A nanobody against a lettuce glycosyltransferase family 92 protein, one substitution at a time

The target is a glycosyltransferase family 92 protein from Lactuca, the lettuce genus, and the sequence used may be only one domain of it. Glycosyltransferases attach sugars to acceptor molecules.

Target sequence: MWHVRLLNTPFNPKVVYDGHPTLFTIKLYHGGEFTKYPDVRYIDGTVNYVDMVDIDEFSVHELDAIMKGFRYGFPPVIYYHFLVPGGDFHFGLRPLGNDQDVANFSQYASEHKVMKVYTECNVRVSGLSILSM

The binder is a nanobody, a single antibody domain that reaches its target mainly through three loops, CDR1, CDR2 and CDR3. Numbering runs sequentially along each chain.

Starting nanobody: QVQLVESGGGLVQAGGSLRLSCAASGFTFSDHIMSWYRQAPGKEREWVAAISREGSKTHYADSVKGRFTISRDNAKNTVYLQMNSLKPEDTAVYYCNVLSQESAEMPKNYWGQGTQVTVSS

The two are predicted to dock like this:
Amino acid sequence: MWHVRLLNTPFNPKVVYDGHPTLFTIKLYHGGEFTKYPDVRYIDGTVNYVDMVDIDEFSVHELDAIMKGFRYGFPPVIYYHFLVPGGDFHFGLRPLGNDQDVANFSQYASEHKVMKVYTECNVRVSGLSILSM
Amino acid sequence: QVQLVESGGGLVQAGGSLRLSCAASGFTFSDHIMSWYRQAPGKEREWVAAISREGSKTHYADSVKGRFTISRDNAKNTVYLQMNSLKPEDTAVYYCNVLSQESAEMPKNYWGQGTQVTVSS
Repeated sequence: MWHVRLLNTPFNPKVVYDGHPTLFTIKLYHGGEFTKYPDVRYIDGTVNYVDMVDIDEFSVHELDAIMKGFRYGFPPVIYYHFLVPGGDFHFGLRPLGNDQDVANFSQYASEHKVMKVYTECNVRVSGLSILSM
Repeated sequence: QVQLVESGGGLVQAGGSLRLSCAASGFTFSDHIMSWYRQAPGKEREWVAAISREGSKTHYADSVKGRFTISRDNAKNTVYLQMNSLKPEDTAVYYCNVLSQESAEMPKNYWGQGTQVTVSS
């Protein structure tokens, strides 16, 4: 069963998951957004680690469950991307929205043990929006 | 407290079969991958097989593929290893294993006491 890692917990996934070939960690970037070309960055977000994720059971539905644990509601719709290990945002950023995307993601997760996942919401609520209601 | 108790080991002739069982308690069994390992004398412990939480996915070391079958019964909190076409090279202590973070800040491996399997030629 996956678990959100407590802050400041030392954790080496390659050591911890030795002998557990289907387990990996997601480095989850959430609550932020991507900047526009040419210098694409993920800004204004928070980073959390999600441990004990199982390749055999991983899906977009599991990502939605994780995001509910961080108190993201439905709606809004949440879009997911992953970064190919060693890649940059120009070539290495890939969608994570369907079963084929999950299959592609899982090939990297089995070897690399830590996978970066980025989230975007289609809508952000701001203080100005709240005040105008 | 996590407890894993293996049973079903014994002495068997080459080509024979054994079924190992592991009774589990002290954690939410249906939330965990279960694994079998083995350790031959003078060797390091090696992974043998693993089974997903619901039992639909199984994984095996190359040395046992086609001969061993891992299974589980979540109603009985029990994992099994059916060992067929046994070879003298399969002689080892067999361990049930779970990696769990349910009762700890960090994931921790828990092991049973082991059950001896001896395959005579």

The site combines a short helical stretch, Val15 to Tyr17, with loops around it: Met1 and His3, Thr9 to Phe11, Asp18 to Leu23, and Asp51 to Glu57. It therefore offers greasy and aromatic surface alongside several acidic side chains. Structures and outcomes alike are computed, not measured: the effect of each sequence change is inferred from how a structure prediction model rates the interface. Each design below alters the template, meaning the best design so far.

The first design makes Leu99Gly in CDR3. Leu99 rests against the target's Tyr17, His20 and Met52. Consider this substitution, which is predicted to worsen binding by a large margin, so the template stands. Gly99 has no reliably modelled position. The likely reason is that glycine has no side chain to fill the greasy space leucine occupied.

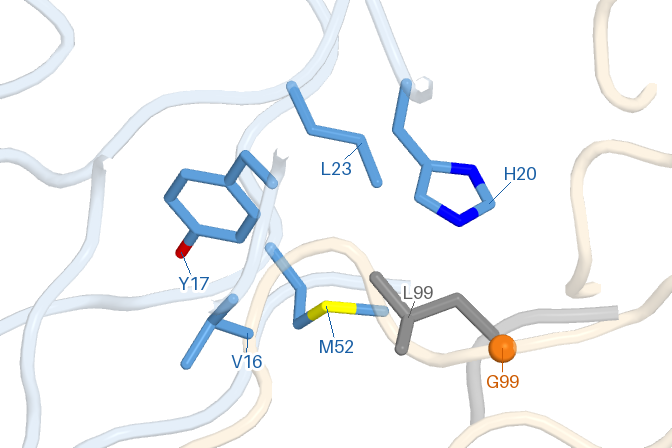
Close-up of Leu99Gly laid onto the earlier design's pose, with the old side chain in gray, the new one in orange and target residues Val16, Tyr17, His20, Leu23 and Met52 in blue. The close-ups each come from a single predicted structure, whose polar contacts are dashed; the text goes by what most predictions agree on, which may be fewer bonds.

The next design combines Ile33Val in CDR1, Arg53Leu in CDR2 and Glu105Gly in CDR3. Ile33 sits against the target's Leu23 and Asp54, Arg53 forms a salt bridge with Glu57, and Glu105 lies against Leu6. Together the three appear strongly detrimental to predicted binding, and the template is kept. None of the new residues is placed with confidence. Losing the positive charge opposite Glu57 may contribute, but the three effects can't be separated.

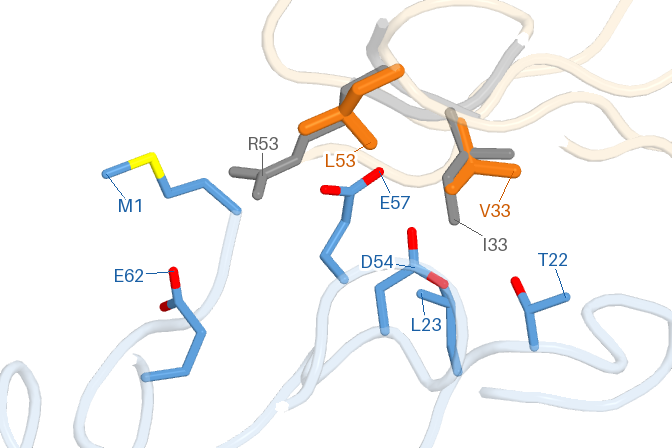
Close-up of Ile33Val and Arg53Leu, with target residues Met1, Thr22, Leu23, Asp54, Glu57 and Glu62.

Three more substitutions come together: Asp31Thr in CDR1, Glu54Asp in CDR2 and Ser100Phe in CDR3. Asp31 makes a backbone-to-backbone hydrogen bond with the target's Met1, Glu54 sits near the like-charged Glu57, and Ser100 only grazes Met52. Relative to the template, the trio weakens the modelled association with the target, and it is set aside. Thr31 keeps the backbone bond and Asp54 keeps the charge clash, while Phe100 finds no lasting partner. Glu105 and Met106 also lose contacts with Leu6 and Thr9, perhaps because the bulky Phe100 disturbs the loop.

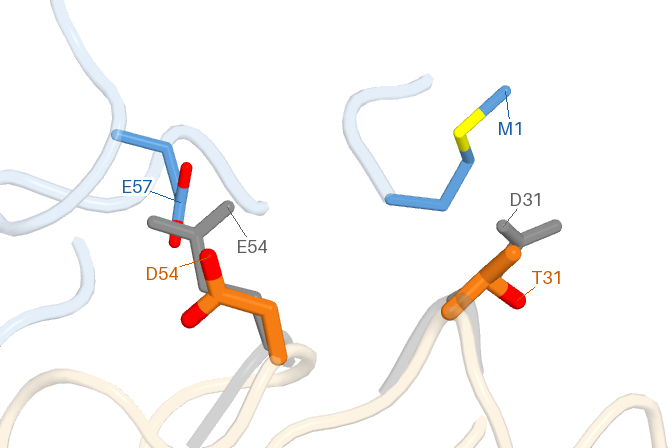
Close-up of Asp31Thr and Glu54Asp, with target residues Met1 and Glu57.

Gln101Ser shortens a polar CDR3 side chain that lies against the target's His3. The predicted binding call is much weaker than the template, which remains in place. Ser101 still touches His3, and Tyr37 and Lys57 even gain hydrogen bonds to the backbone of Asp18 and Asp56. Pro107 loses its contact with Val16, but that hardly accounts for so large a drop; the contacts leave it mostly unexplained.

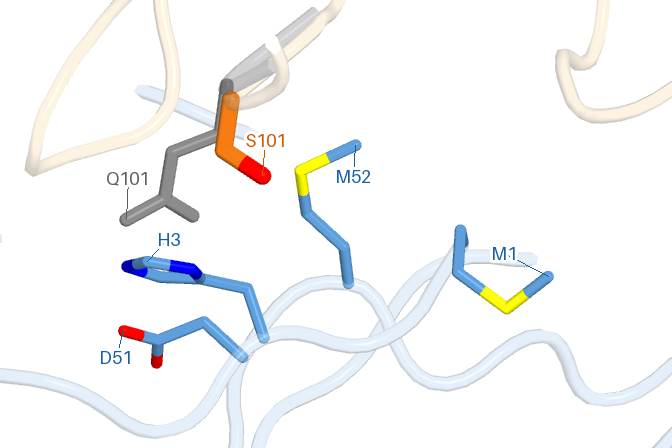
Close-up of Gln101Ser, with target residues Met1, His3, Asp51 and Met52.

Another combined design carries Ser35Thr in CDR1 with Arg53Trp and His59Asn in CDR2. Ser35 brushes the target's His20, Arg53 pairs with Glu57, and His59 touches Thr22 and Asp56, with a hydrogen bond to the latter. On this target the set is a probable impairment, and a large one by prediction, so the template is unchanged. The model can't settle any of the three new side chains. Arg53 is again replaced by an uncharged residue, which would remove the attraction to Glu57, though the blame can't be assigned to it alone.

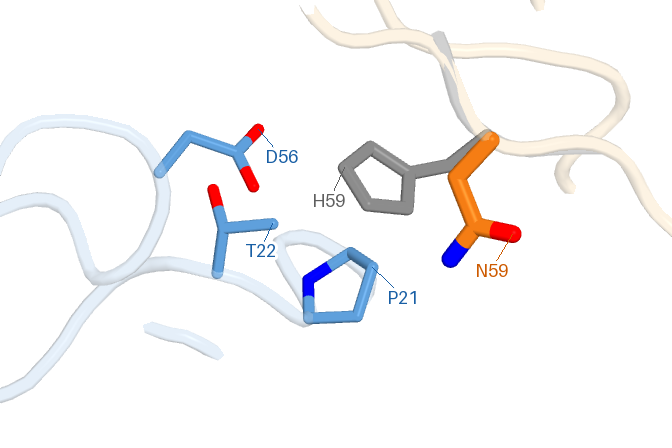
Close-up of His59Asn laid onto the earlier design's pose, with target residues Pro21, Thr22 and Asp56.

Met106Tyr tests an aromatic ring in CDR3, where Met106 covers the target's Thr9 and Phe11. Consider it a substitution that tends to worsen predicted binding; the template is retained. Tyr106 keeps Phe11 but loses Thr9. Tyr37, Lys57 and Asn109 gain hydrogen bonds to the target's backbone, while Arg53, Glu105 and Pro107 give up packing contacts. The bulkier ring may fit poorly here and shift its neighbors.

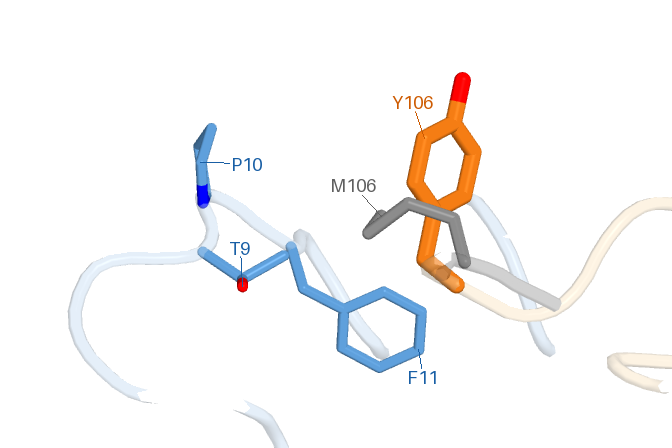
Close-up of Met106Tyr, with target residues Thr9, Pro10 and Phe11.

Met106Ala takes the same position the other way, cutting the side chain back to a single methyl group and giving up most of methionine's reach toward Thr9 and Phe11. It appears beneficial to predicted binding, and this design becomes the new template. Ala106 only skims Thr9, Pro10 and Phe11. Elsewhere, Ile33 now packs against His20, Ser35 hydrogen-bonds to it, and Tyr37 bonds to the backbone of Asp18 instead of Gly19. Asp31 loses its bond with Met1. A smaller residue may let the rest of the interface settle closer.

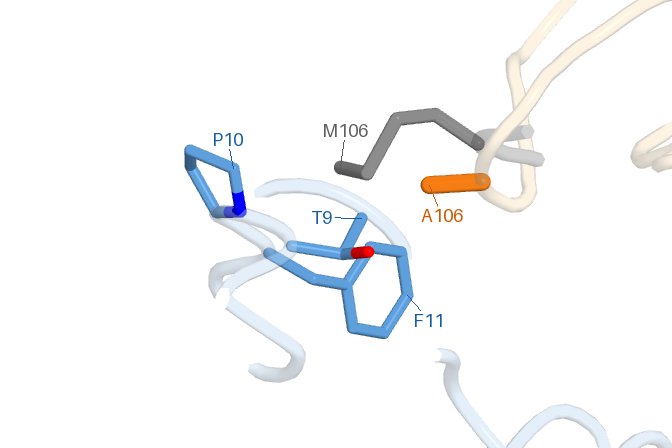
Close-up of Met106Ala, with target residues Thr9, Pro10 and Phe11.

With Ala106 in the template, the next design changes three CDR3 positions: Gln101Gly, Ala106Asn and Pro107Val. Gln101 lies against the target's His3, Ala106 has only light contacts, and Pro107 covers Phe11 and Met52. Relative to the template, the set does not noticeably alter the predicted association, so the template carries on. Val107 holds both of proline's contacts, Gly101 merely grazes His3, and Asn106 has no lasting partner. That valine is also nonpolar may help explain why little changes.

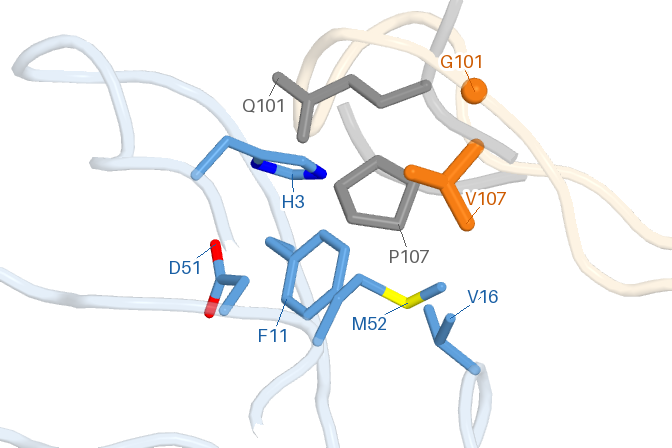
Close-up of Gln101Gly and Pro107Val, with target residues His3, Phe11, Val16, Asp51 and Met52.

Asn109Met replaces a CDR3 residue whose side chain hydrogen-bonds to the backbone of the target's Val16. The predicted call is much weaker than the template, and the substitution is dropped. Met109 makes only slight contact with Val16, Asp18 and His20. Ile33 and Ser35 lose their contacts with His20, and framework Arg45 loses a salt bridge with Asp18. Methionine is a poor stand-in for the amide of asparagine, which probably matters here.

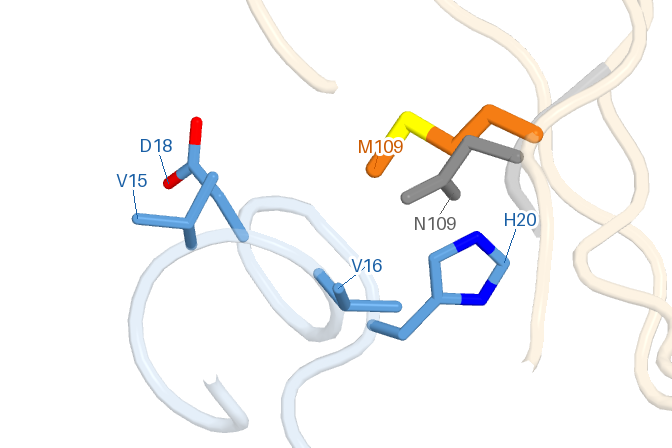
Close-up of Asn109Met, with target residues Val15, Val16, Asp18 and His20.

Asp31Leu puts a greasy side chain at the edge of CDR1, where Asp31 just reaches the target's Met1. On this target it is a probable impairment by prediction, and the template stays. Leu31 touches Met1 no better than aspartate did. The visible losses lie elsewhere, in the contacts of Ile33 and Ser35 with His20 and of Arg45 with Asp18, and nothing at position 31 itself clearly explains them.

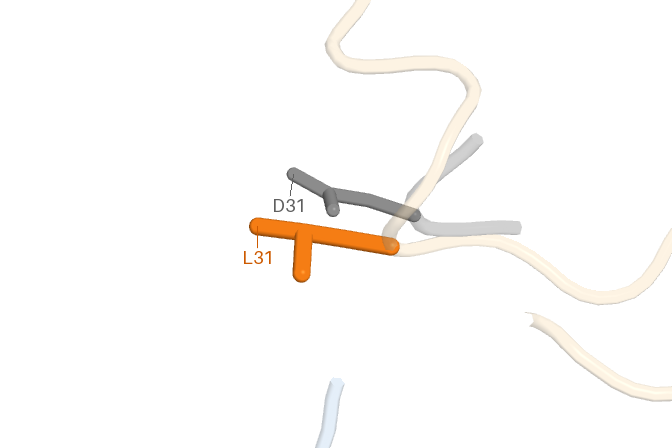
Close-up of Asp31Leu, with no target residue close enough to be drawn.

Ser35His enlarges a small CDR1 residue that hydrogen-bonds to the target's His20. Consider this change, which tends to worsen predicted binding, and by a wide margin; the template is not replaced. His35 keeps the hydrogen bond and adds packing against His20, yet Ile33 is no longer in contact with that residue, and Arg45 loses its pairing with Asp18. The added bulk probably crowds a spot that suits a small side chain.

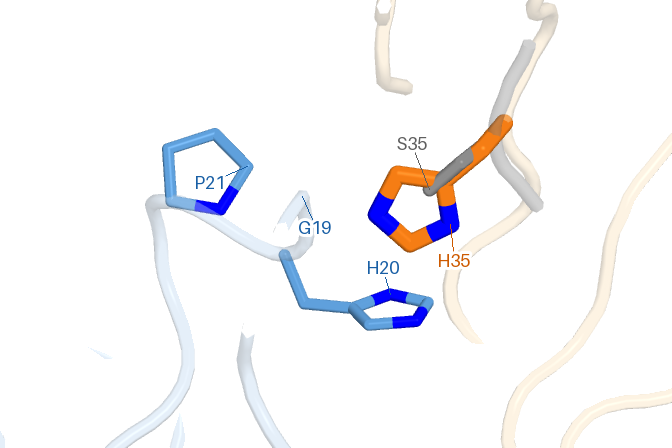
Close-up of Ser35His, with target residues Gly19, His20 and Pro21.

Ile33Phe enlarges the neighboring CDR1 residue, which nestles among the target's His20, Leu23 and Asp54. It appears strongly detrimental to binding in the model, and Ile33 is kept. Phe33 turns up against Pro21 instead, and Ser35 loses its bond to His20. The aromatic ring is probably too large for the place isoleucine fills.

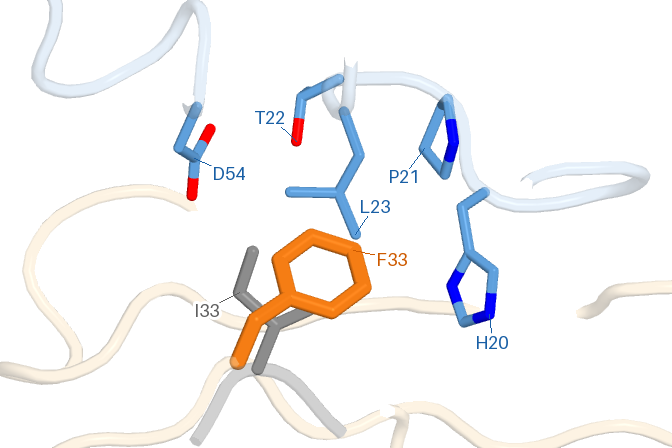
Close-up of Ile33Phe, with target residues His20, Pro21, Thr22, Leu23 and Asp54.

Lys57Arg exchanges one positive CDR2 residue for another. Lys57 lies against the target's Asp56 and hydrogen-bonds to its backbone. Relative to the template, the substitution weakens the modelled association, so lysine remains. Arg57 does form a salt bridge with Asp56, but Ile33 loses His20 and Asp54, and Ser35 loses its bond to His20. The better charge pairing perhaps fails to repay those losses.

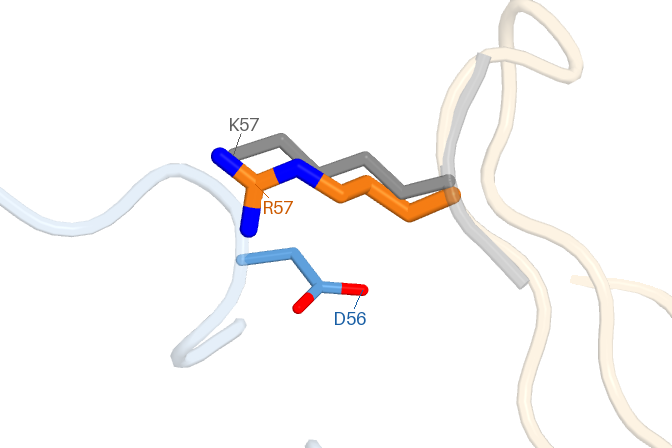
Close-up of Lys57Arg, with target residue Asp56.

Lys57Arg returns alongside Ser52Gln in CDR2 and Leu99Ile in CDR3. Ser52 only skirts the target's Asp56, while Leu99 packs against Val16, Tyr17 and Met52. The binding call for the trio is a predicted improvement, and it becomes the new template. Gln52 hydrogen-bonds to Asp54 and Asp56, Arg57 pairs with Asp56, and Ile99 adds His20 and Leu23 to leucine's contacts. Since Lys57Arg alone looked unfavorable, the gain seems to depend on its companions, though which one matters is unresolved. Gln52's longer polar side chain is one plausible contributor.

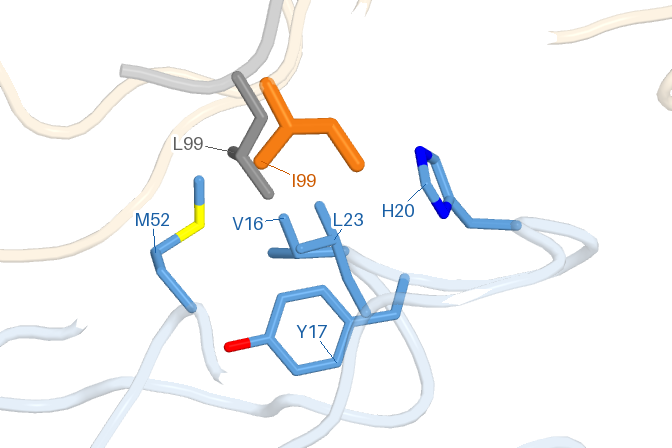
Close-up of Leu99Ile, with target residues Val16, Tyr17, His20, Leu23 and Met52.

Ile33Phe is then repeated in this new setting, where Ile33 packs against the target's His20 and Leu23. On the target it is a probable impairment, again predicted to be large, and the template holds. Phe33 now lies against Asp54, and Gln52 exchanges its contacts with Asp54 and Asp56 for a hydrogen bond to Glu57. As before, the ring's size is the likely problem.

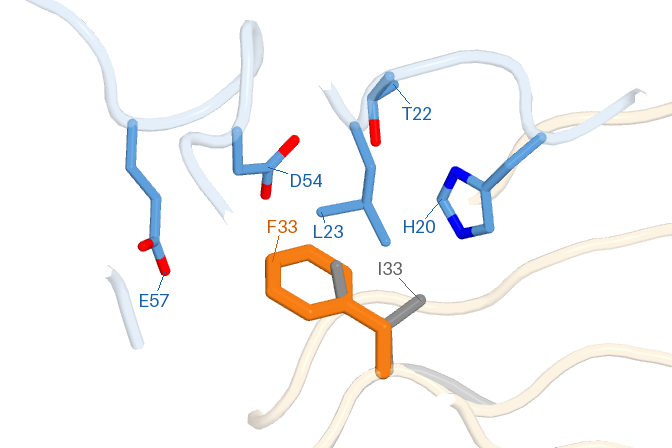
Close-up of Ile33Phe in the newer template, with target residues His20, Thr22, Leu23, Asp54 and Glu57.

Pro107Gln places a polar side chain in CDR3 where Pro107 covers the target's Phe11, Asp51 and Met52. Consider it a change that tends to worsen predicted binding severely; proline stays. Gln107 has no dependable modelled position. A polar amide is probably a poor match for the greasy surface of Phe11 and Met52.

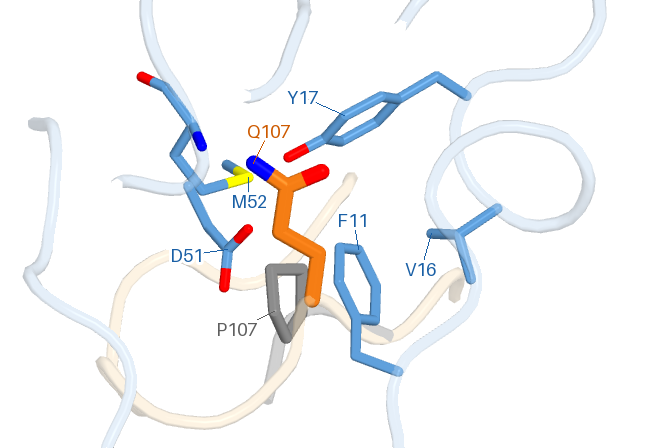
Close-up of Pro107Gln laid onto the earlier design's pose, with target residues Phe11, Val16, Tyr17, Asp51 and Met52.

One more CDR3 design joins Gln101Thr, Pro107Asp and Asn109Trp. Gln101 contacts the target's His3, Pro107 covers Phe11, Asp51 and Met52, and Asn109 hydrogen-bonds to the backbone of Val16. Together they appear strongly detrimental to predicted binding, and the template is untouched. No new side chain is placed reliably. Asp107 would bring a negative charge near Asp51, a likely handicap, but its share can't be isolated.

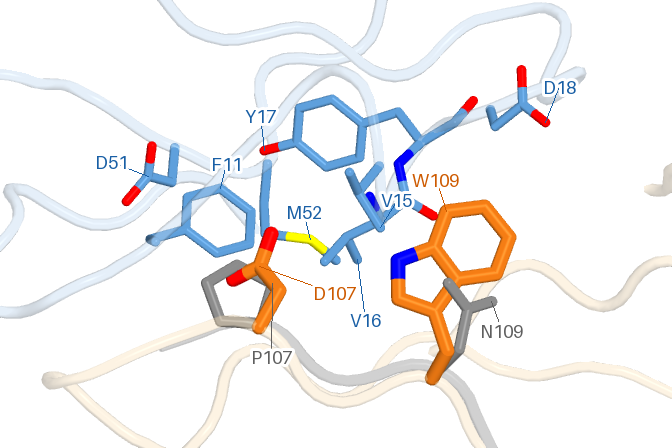
Close-up of Pro107Asp and Asn109Trp laid onto the earlier design's pose, with target residues Phe11, Val15, Val16, Tyr17, Asp18, Asp51 and Met52.

The overall best is therefore the last template, which differs from the starting nanobody by Ser52Gln, Lys57Arg, Leu99Ile and Met106Ala. It is predicted to bind better than the start, through a confidently modelled interface.

Final nanobody: QVQLVESGGGLVQAGGSLRLSCAASGFTFSDHIMSWYRQAPGKEREWVAAIQREGSRTHYADSVKGRFTISRDNAKNTVYLQMNSLKPEDTAVYYCNVISQESAEAPKNYWGQGTQVTVSS

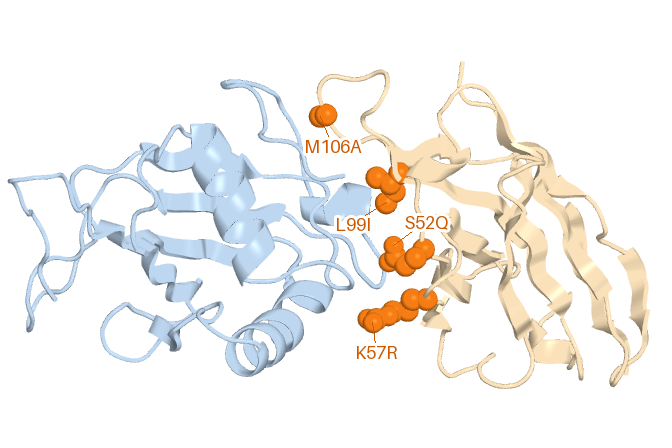
The whole final complex, with the target in pale blue, the binder in pale orange and the side chains that differ from the start as orange spheres.

For this target, the predictions favor a greasy center with polar and positive residues around it. Position 99 wants a branched, nonpolar side chain against Val16, Tyr17 and Met52: glycine fails, while isoleucine succeeds in company. Position 33 favors isoleucine, since phenylalanine fails in two templates. Position 107 should stay nonpolar; proline is safest, and valine is tolerated in a combination. Position 106 favors something small, with alanine ahead of methionine and tyrosine behind it.

Around that center, Asn109 is best kept for its hydrogen bond to the target, and Ser35 for its small size. In CDR2, the acidic Asp54, Asp56 and Glu57 appear to suit Gln52, Arg53, Arg57 and His59, although Arg57 helps only in combination and the other three were never tested alone. Gln101 and Asp31 are also better left as they are, for reasons the contacts don't make clear: serine at 101 is costly, yet glycine passes in a combination. What to avoid is bulk at 33, 35 and 106, polar or charged groups at 107, and the loss of positive charge opposite Glu57, this last with the doubt that other changes always accompanied it.